# Worked Replacements in a Minibinder for a Rieske Protein

The target is a Rieske (2Fe-2S) protein from Bacteroidota, and the binder is a 93-residue minibinder.

Target sequence: MNRKKFIRSCGLACAGLIGTLPVMHSCTSSRLIPGTISGDELIIPLTAFETRNGNTVYQKKYIVVENERLKYPICIYRISEVEYSALWMRCTHQGTELQVFGERLQCPAHGSEFSRNGEVHEGPASEPLRTFQYRISGNNIHLSLKAI

Starting binder sequence: DIVEEVLNKIKKLMKEVYDSGDDRPKEAIVKAKDGDEFRIEVVRRIDEDDGKLYQYVKINFKGNIVTVRQPYNPDEADEEELKEAIRYLIENQ

The predicted pose of the binder on its target:
Amino acid sequence: MNRKKFIRSCGLACAGLIGTLPVMHSCTSSRLIPGTISGDELIIPLTAFETRNGNTVYQKKYIVVENERLKYPICIYRISEVEYSALWMRCTHQGTELQVFGERLQCPAHGSEFSRNGEVHEGPASEPLRTFQYRISGNNIHLSLKAI
Amino acid sequence: DIVEEVLNKIKKLMKEVYDSGDDRPKEAIVKAKDGDEFRIEVVRRIDEDDGKLYQYVKINFKGNIVTVRQPYNPDEADEEELKEAIRYLIENQ
């Protein structure tokens, strides 16, 4: 079970987009960000939300974080400059790994959808996603991995 | 043209930062249609990598944020780079 396969198929390497190299790199916005586990926390630098192009820095609306010790990735949405929502990317219907589709997490198996706060938007799933408590310390976001 | 309106406001803020030499951010709002607004913040800051003073133009539109590093002297501003950032914010909602 390789979490790197979670990265959306960025057609960049596979689609022969070599002839369009300068413009296609931004399509890989779903790249997995490695997080560091320290004690019972997952630690991610806030710069993981940044994409740089020359003098311009774009702030991503979300990142998808992985760690070898986690069976599913965690999607962290940036709700505002000061508010985040961290979601376990496991569909509550039958445990399929979710995919990010804009402001929703979609289950590819049966079409369940979840909002940025983990609430069910569309069934057949009927329970909200697991969420993570967080704190901001320095330039890092720290997710609590404690149960509930 | 909303792009030009936002650009003109940015240039005004950059001049205010330059003339004042104040390290505090200068801010403005440009109203768009349907109650949306661009929130602009300009601040001078020394870049940690090269030790040079720049102006940083942060533009927030409907929760999307872009920050563009510009020369400290507003007469040297790259207007096309700023316009590209504004267009990006409009087009990527």
């Amino acid at each position: 079970m390789n979490r790197k396969k979670f990265i959306r198929s960025c057609g960049l390497a596979c689609a022969g987009l070599i002839g369009t190299l300068p413009v296609m790199h931004s399509c890989t916005s779903s790249r997995l960000i490695p997080g560091t586990i320290s004690g019972d926390e997952l630690i991610i630098p806030l710069t993981a939300f940044e994409t740089r192009n020359g003098n311009t820095v774009y702030q991503k609306k979300y990142i998808v974080v992985e760690n070898e010790r986690l069976k599913y990735p965690i999607c962290i949405y940036r709700i505002s400059e000061v508010e985040y929502s961290a979601l376990w990317m496991r569909c509550t219907h039958q445990g399929t790994e979710l995919q990010v589709f804009g402001e929703r997490l979609q289950c590819p198996a049966h079409g369940s959808e979840f909002s940025r706060n983990g609430e069910v938007h569309e069934g057949p799933a009927s329970e909200p996603l697991r969420t993570f408590q967080y704190r901001i310390s320095g330039n890092n976001i720290h997710l609590s991995l404690k149960a509930i | 043209d909303i792009v030009e309106e936002v650009l003109n406001k940015i240039k005004k803020l950059m001049k205010e930062v330059y003339d004042s030499g104040d390290d505090r951010p200068k801010e403005a709002i440009v109203k768009a249609k349907d109650g949306d607004e661009f929130r602009i913040e300009v601040v001078r800051r020394i870049d940690e990598d090269d030790g040079k003073l720049y102006q940083y133009v942060k533009i927030n539109f409907k929760g999307n944020i872009v920050t563009v590093r510009q020369p400290y002297n507003p007469d040297e501003a790259d207007e096309e780079e700023l316009k590209e950032a504004i267009r990006y914010l409009i087009e990527n909602q």

Every structure and every binding outcome described here is computed by a model, not measured in a laboratory.

## V68L

This mutant makes one replacement in the starting design, the first incumbent: V68, on the binder's strand 4, becomes L. It is a much poorer predicted binder, so the incumbent stays. V68 only grazes the target's N55 and T56. With L68 the model finds no dependable placement on the target, so there are no new contacts to read. L is larger than V, and a likely reason is that this part of the interface has little room for extra bulk.

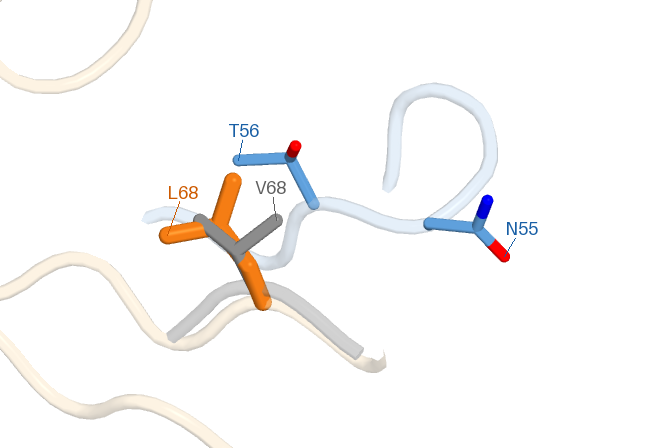
V68L laid onto the earlier design's pose, near target residues N55 and T56, with the old side chain gray, the new one orange and the target blue. Throughout, dashed lines are the polar contacts of just the one model drawn; some don't hold up in repeat predictions, and the text doesn't count them.

## G63D

Here G63, in the loop just before the binder's strand 4, becomes D. Predicted binding is improved, and the mutant becomes the incumbent. The listed contact does not change: residue 63 uses its backbone to hydrogen-bond to the target's R78 both before and after. What is new is a negatively charged side chain in the neighborhood of a positively charged target residue. That attraction may account for the gain, though the contacts themselves do not show it.

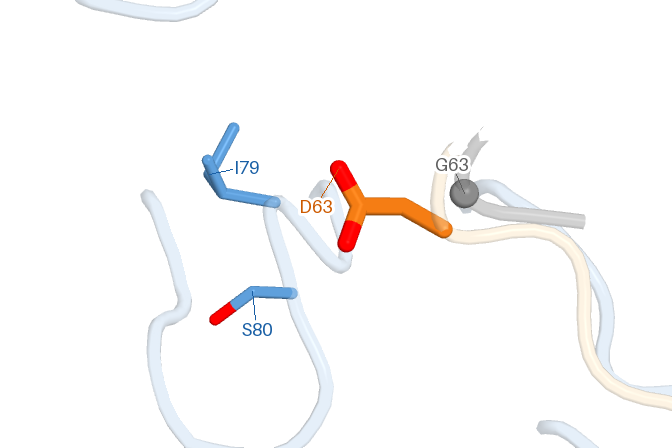
G63D in close-up, with target residues I79 and S80.

## I65R + R69H

Two strand 4 residues of the binder change together: I65 becomes R and R69 becomes H. The mutant is a poorer predicted binder, and the incumbent is kept.

I65 pairs backbone to backbone with the target's Q59 and packs against Q59 and the target's E81. R65 still packs on both, hydrogen-bonds to Q59 and forms a salt bridge with the target's E81, but the binder's K58 loses its own salt bridge to that same residue. H69 keeps the backbone pairing with the target's N55, loses the side-chain hydrogen bond there and gains one to the target's R52. One plausible cost is that R65 brings a positive charge close to the target's R78, which is also positive. The two replacements are not separated.

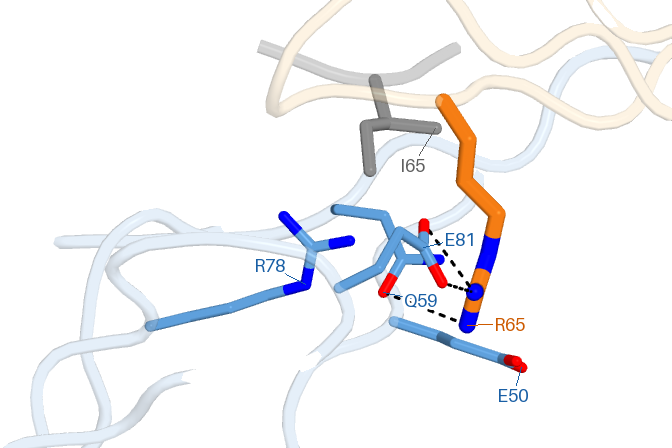
I65R in close-up, with target residues E50, Q59, R78 and E81.

## V68T + E81F

V68 on strand 4 becomes T, and the binder's own E81, on helix 2, becomes F. This pair is predicted to destabilize the complex severely, and the incumbent stands. E81 hydrogen-bonds to the target's N55 and packs against it, while V68 makes only slight contact. The model cannot place the mutant reliably. F cannot replace the charged side chain's hydrogen bond, which may contribute, but the result cannot be assigned to either replacement.

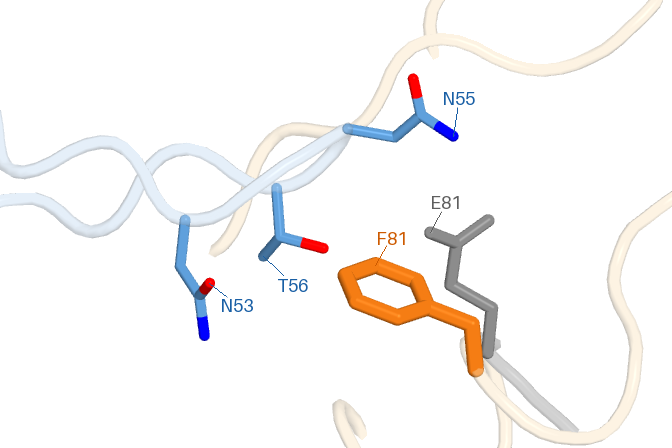
E81F laid onto the earlier design's pose, with target residues N53, N55 and T56.

## V68F

V68 is now replaced alone, by F. Predicted binding is sharply reduced, and the incumbent is unchanged. The V side chain brushes the target's N55 and T56; with F68, no trustworthy pose emerges. As with L at this position, the simplest inference is size: an aromatic ring is much bulkier than V.

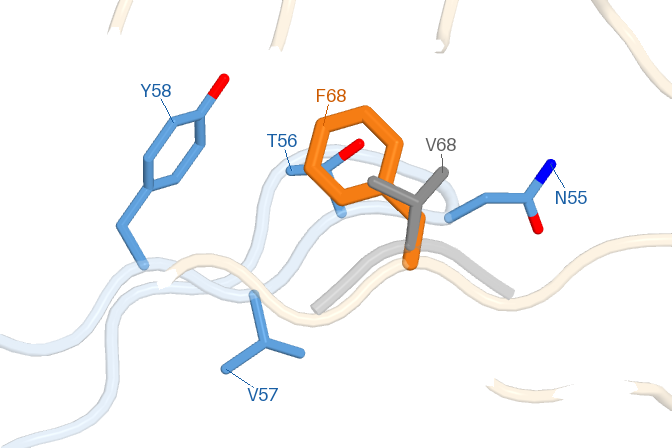
V68F laid onto the earlier design's pose, with target residues N55, T56, V57 and Y58.

## D63E + V68A

D63 in the loop becomes E, and V68 on strand 4 becomes A. The mutant is a poorer predicted binder and is not carried forward, although its contacts look respectable. E63 keeps the backbone hydrogen bond to the target's R78 and also packs on the target's S80. A68 packs on the target's T56. The binder's E81 exchanges its hydrogen bond with the N55 side chain for bonds to the N55 backbone and to T56. Nothing in this list explains the decline, and the two replacements are not tested apart.

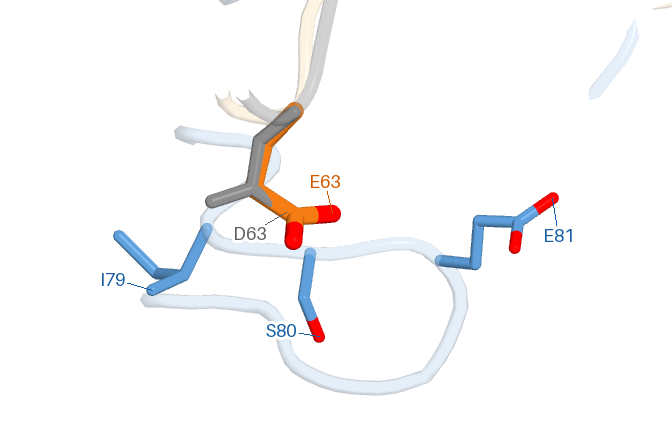
D63E in close-up, with target residues I79, S80 and E81.

## K62R + V66N

K62, in the loop before strand 4, becomes R, and V66, on the strand, becomes N. This is a much poorer predicted binder, so the incumbent remains. K62 has only a passing contact with the target's K61, and R preserves its positive charge. V66 packs against the aromatic side chain of the target's Y58. The model gives the mutant no reliable pose. Putting a polar side chain where a nonpolar one met Y58 is a possible cause, but the pair leaves this unproven.

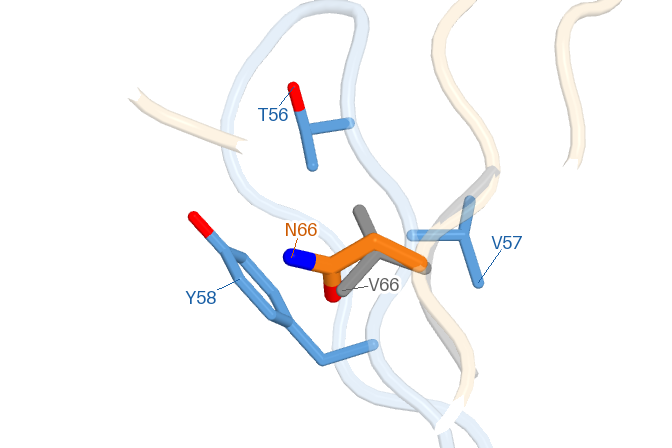
V66N laid onto the earlier design's pose, with target residues T56, V57 and Y58.

## K58Y + E81V

K58, on the binder's strand 3, becomes Y, and the binder's E81, on helix 2, becomes V. Predicted binding is reduced, and the incumbent holds. K58 forms a salt bridge with the target's E81; Y58 of the mutant has no lasting contact with the target. V81 merely grazes the target's T56, where the binder's E81 had held N55. The binder's I65 also loses its backbone pairing and packing with the target's Q59. Neither new side chain carries a charge, so the lost salt bridge has no substitute, though its share of the decline is unknown.

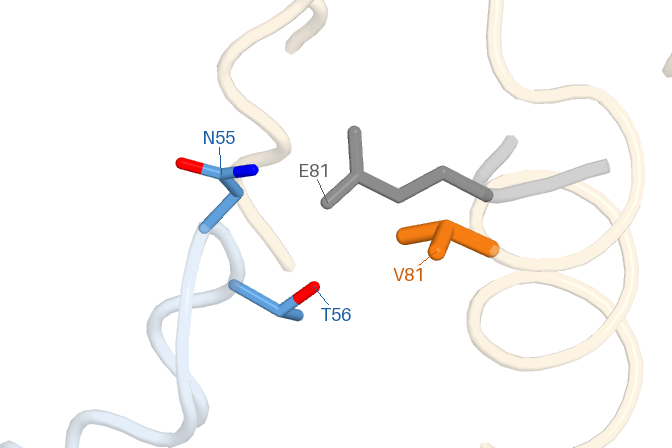
E81V in close-up, with target residues N55 and T56.

## D63V + R69M

D63 in the loop becomes V, and R69 on strand 4 becomes M. The complex is predicted to be strongly destabilized, and the incumbent stays. D63 offers a backbone hydrogen bond to the target's R78, and R69 both pairs with the target's N55 through its backbone and hydrogen-bonds to it through its side chain. No confident arrangement survives in the model. Both replacements remove a charge, which may matter, but their effects remain entangled.

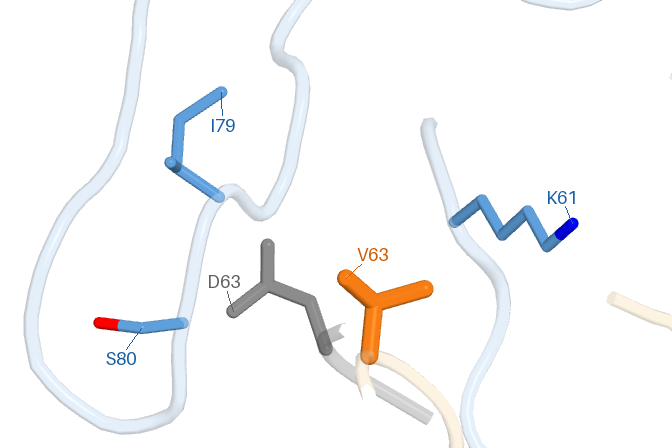
D63V in close-up, with target residues K61, I79 and S80.

## I65F + E81S

I65 on strand 4 becomes F, and the binder's E81 on helix 2 becomes S. This is a better predicted binder, and it becomes the incumbent. F65 keeps the packing on the target's Q59 and E81, although the backbone pairing with Q59 is no longer listed. S81 makes no steady contact, so the hydrogen bond to the target's N55 is gone. The binder's N64 gains a hydrogen bond to the target's R78. The larger nonpolar surface of F65 could explain the improvement, but this mutant alone cannot say which replacement helps.

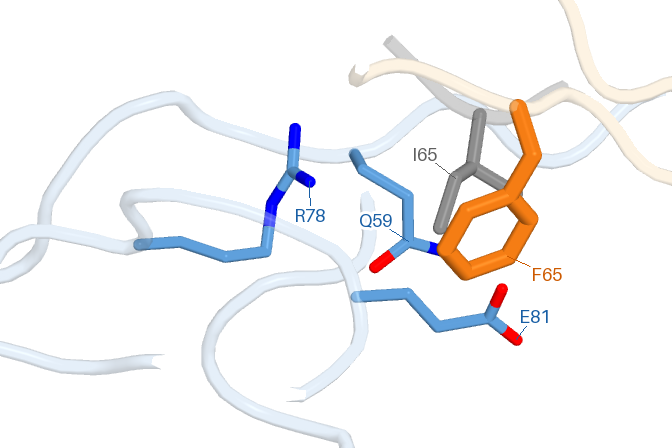
I65F in close-up, with target residues Q59, R78 and E81.

## S81E

This mutant returns position 81 of the binder to E while keeping F65. Predicted binding is essentially unchanged, and the incumbent is retained. E81 recovers both its hydrogen bond to the target's N55 and its packing there, yet nothing is gained overall. With F65 present, then, S and E are nearly interchangeable at position 81, which suggests that I65F supplied most of the preceding improvement.

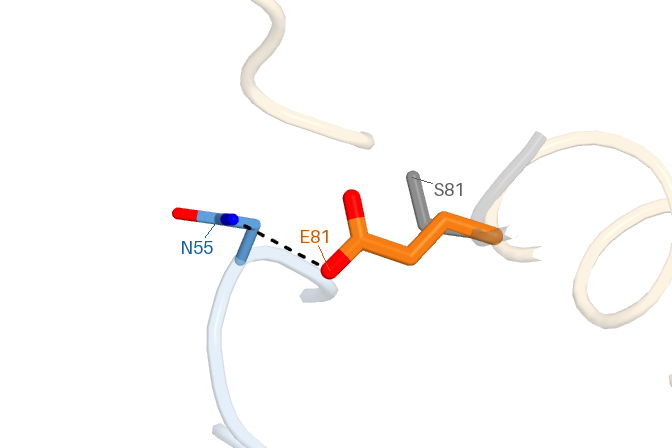
S81E in close-up, with target residue N55.

## F65S

F65 on strand 4 is replaced by S. The mutant is a poorer predicted binder, and the incumbent keeps its place. F65 packs on the target's Q59 and E81; S65 has only light contact with V57, Y58, Q59, R78 and E81 of the target. The binder's N64 also loses its hydrogen bond to R78. The likely reason is that S is too small to cover the surface that F covers.

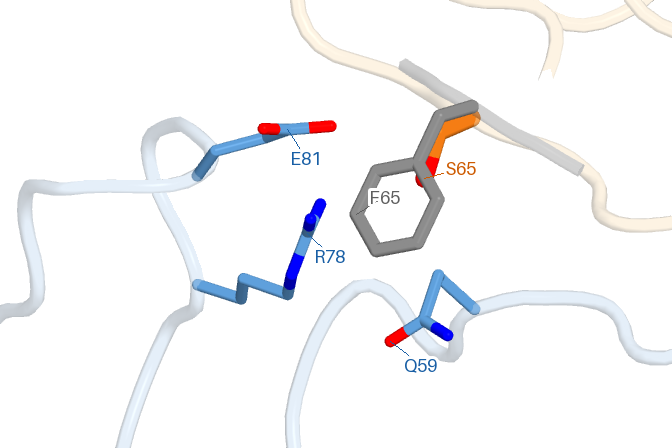
F65S in close-up, with target residues Q59, R78 and E81.

## D63M + Y88M

D63 in the loop and Y88 on helix 2 both become M. The outcome is a much poorer predicted binder, so the incumbent is unaltered. Before the change, D63 hydrogen-bonds through its backbone to the target's R78, and Y88 packs against the target's Y58. Afterwards the model offers no dependable pose. The mutant loses an acidic group and an aromatic ring at once, and either loss, or both, could be responsible.

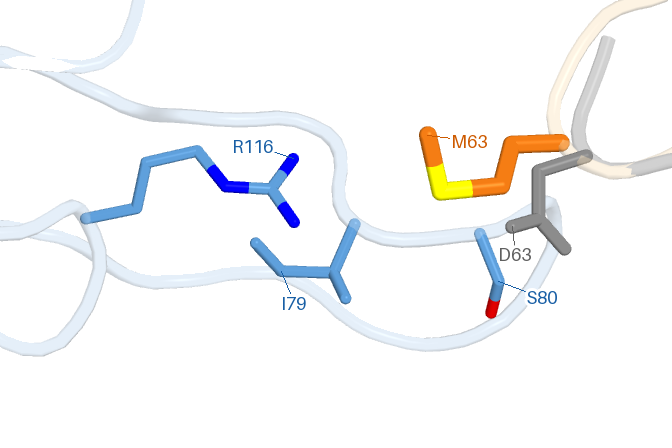
D63M in close-up, with target residues I79, S80 and R116.

## V66A

V66 on strand 4 becomes A. Predicted binding is unchanged for practical purposes, and the incumbent is kept. A66 still packs on the target's Y58, and the neighboring V68 now packs on the target's T56. A is smaller than V but also nonpolar, which may be why the swap is tolerated.

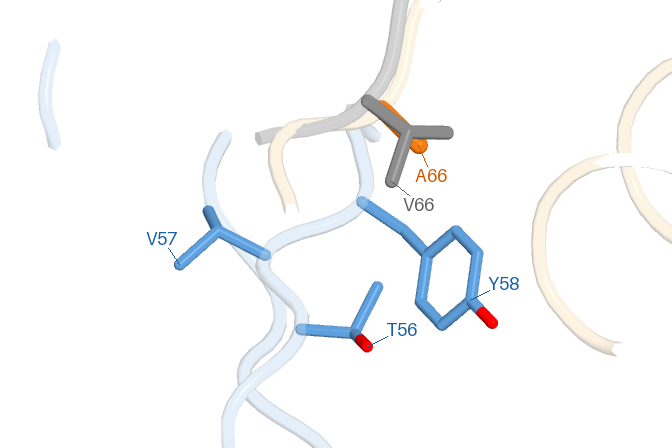
V66A in close-up, with target residues T56, V57 and Y58.

## N64D + T67F

Two strand 4 residues change: N64 becomes D and T67 becomes F. The mutant is a better predicted binder and becomes the incumbent. N64 had a hydrogen bond to the target's R78; D64 forms salt bridges with both K61 and R78 of the target. F67 keeps the backbone pairing with the target's V57 and adds packing on G16 and L17. The binder also shifts on the target. Opposite charges at 64 and added nonpolar surface at 67 both plausibly help, but their shares are not separated here.

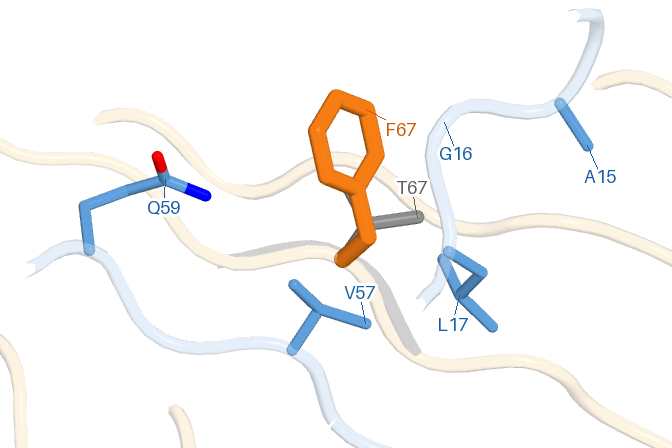
T67F with the old binder laid onto the new pose, near target residues A15, G16, L17, V57 and Q59.

## Y56F + F67A

Y56, on the binder's strand 3, becomes F, and F67 on strand 4 becomes A. The pair is predicted to destabilize the complex badly, and the incumbent stays. Residue 56 has no steady target contact in either form. A67 retains the backbone pairing with the target's V57 but loses the packing on G16 and L17. The pose shifts, and F65 no longer packs on the target's E81. The loss of the large ring at 67 is the more visible suspect, though Y56F is not cleared by a separate test.

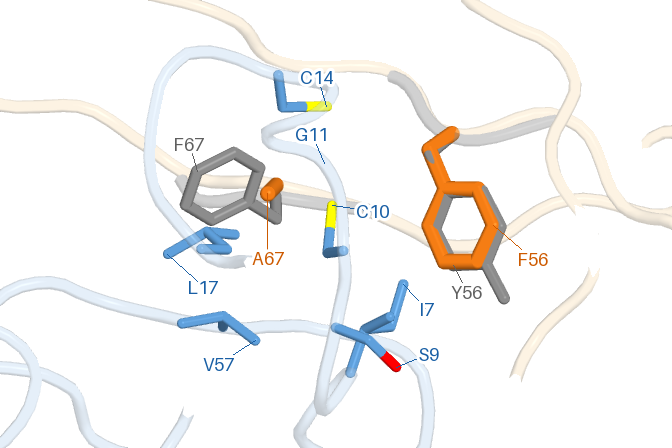
F67A and Y56F with the old binder laid onto the new pose, near target residues I7, S9, C10, G11, C14, L17 and V57.

## D64L

D64 on strand 4 is replaced by L, with nothing else altered. Predicted binding falls steeply, and the incumbent is kept. D64's salt bridges with the target's K61 and R78 disappear, leaving L64 packed on Q59 and K61. The pose shifts as well: K58 loses its salt bridge to the target's E81, F65 its packing on that residue, and D63 its packing on S80. New hydrogen bonds from F65 and Y88 to the target's Q59 do not compensate. The natural inference is that an uncharged side chain cannot answer two positive target residues.

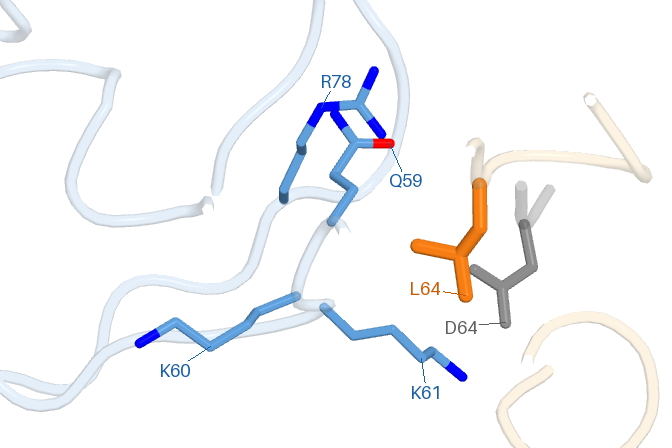
D64L in close-up, with target residues Q59, K60, K61 and R78.

## F65M + R69V

F65 and R69, both on strand 4, become M and V. This is a much poorer predicted binder, and the incumbent is not displaced. F65 packs on the target's Q59 and E81, while R69 holds the target's N55 through backbone and side chain. The mutant has no dependable pose. It gives up an aromatic ring and a positive charge together, so the damage cannot be divided between them.

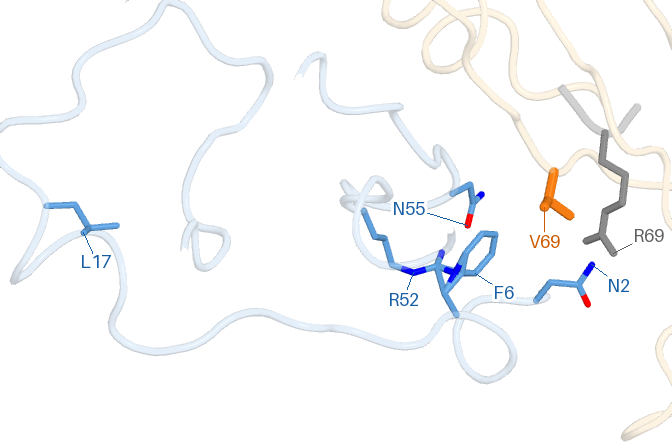
R69V in close-up, with target residues N2, F6, L17, R52 and N55.

## The Final Design

The best design overall is the N64D + T67F mutant. Relative to the start it carries G63D, N64D, I65F, T67F and E81S, and it is a far better predicted binder, with a confidently modelled interface.

Final binder sequence: DIVEEVLNKIKKLMKEVYDSGDDRPKEAIVKAKDGDEFRIEVVRRIDEDDGKLYQYVKINFKDDFVFVRQPYNPDEADEESLKEAIRYLIENQ

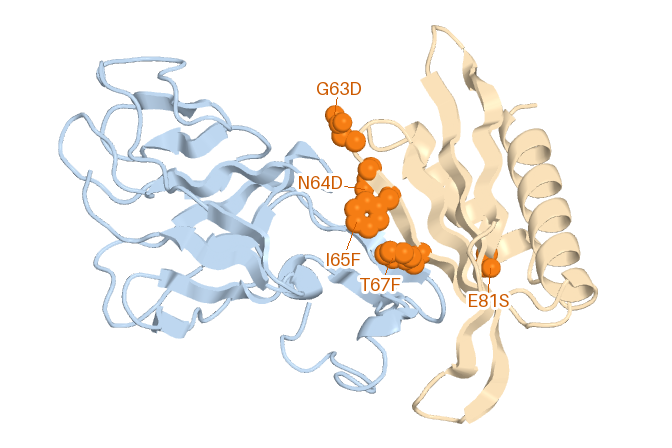
The whole final complex, with the target pale blue, the binder pale orange and the side chains that differ from the start shown as orange spheres.

## What This Target Wants from a Binder

The predictions favor a binder whose strand 4 carries most of the interface. Near the target's K61 and R78 they favor acidic side chains. D at 64 is the clearest case, since L alone there is strongly unfavorable; D at 63 improves on G, while E, V and M were tried only alongside other changes.

At 65 a large aromatic side chain is preferred: F does better than S, and probably better than I. F at 67 also looks valuable for covering G16 and L17, but it was both gained and lost in company. Position 66 accepts small nonpolar side chains, V or A, against the target's Y58. At 68 the predictions favor keeping V and avoiding the bulk of L or F.

Keeping K58 opposite the target's E81, R69 at N55 and Y88 against Y58 is the cautious choice, because every mutant that changed them did worse, though always with a second replacement. Position 81 of the binder matters less: E and S are about equal once F65 is present. The broad warnings are to avoid uncharged side chains at 64, small polar ones at 65 and bulky ones at 68.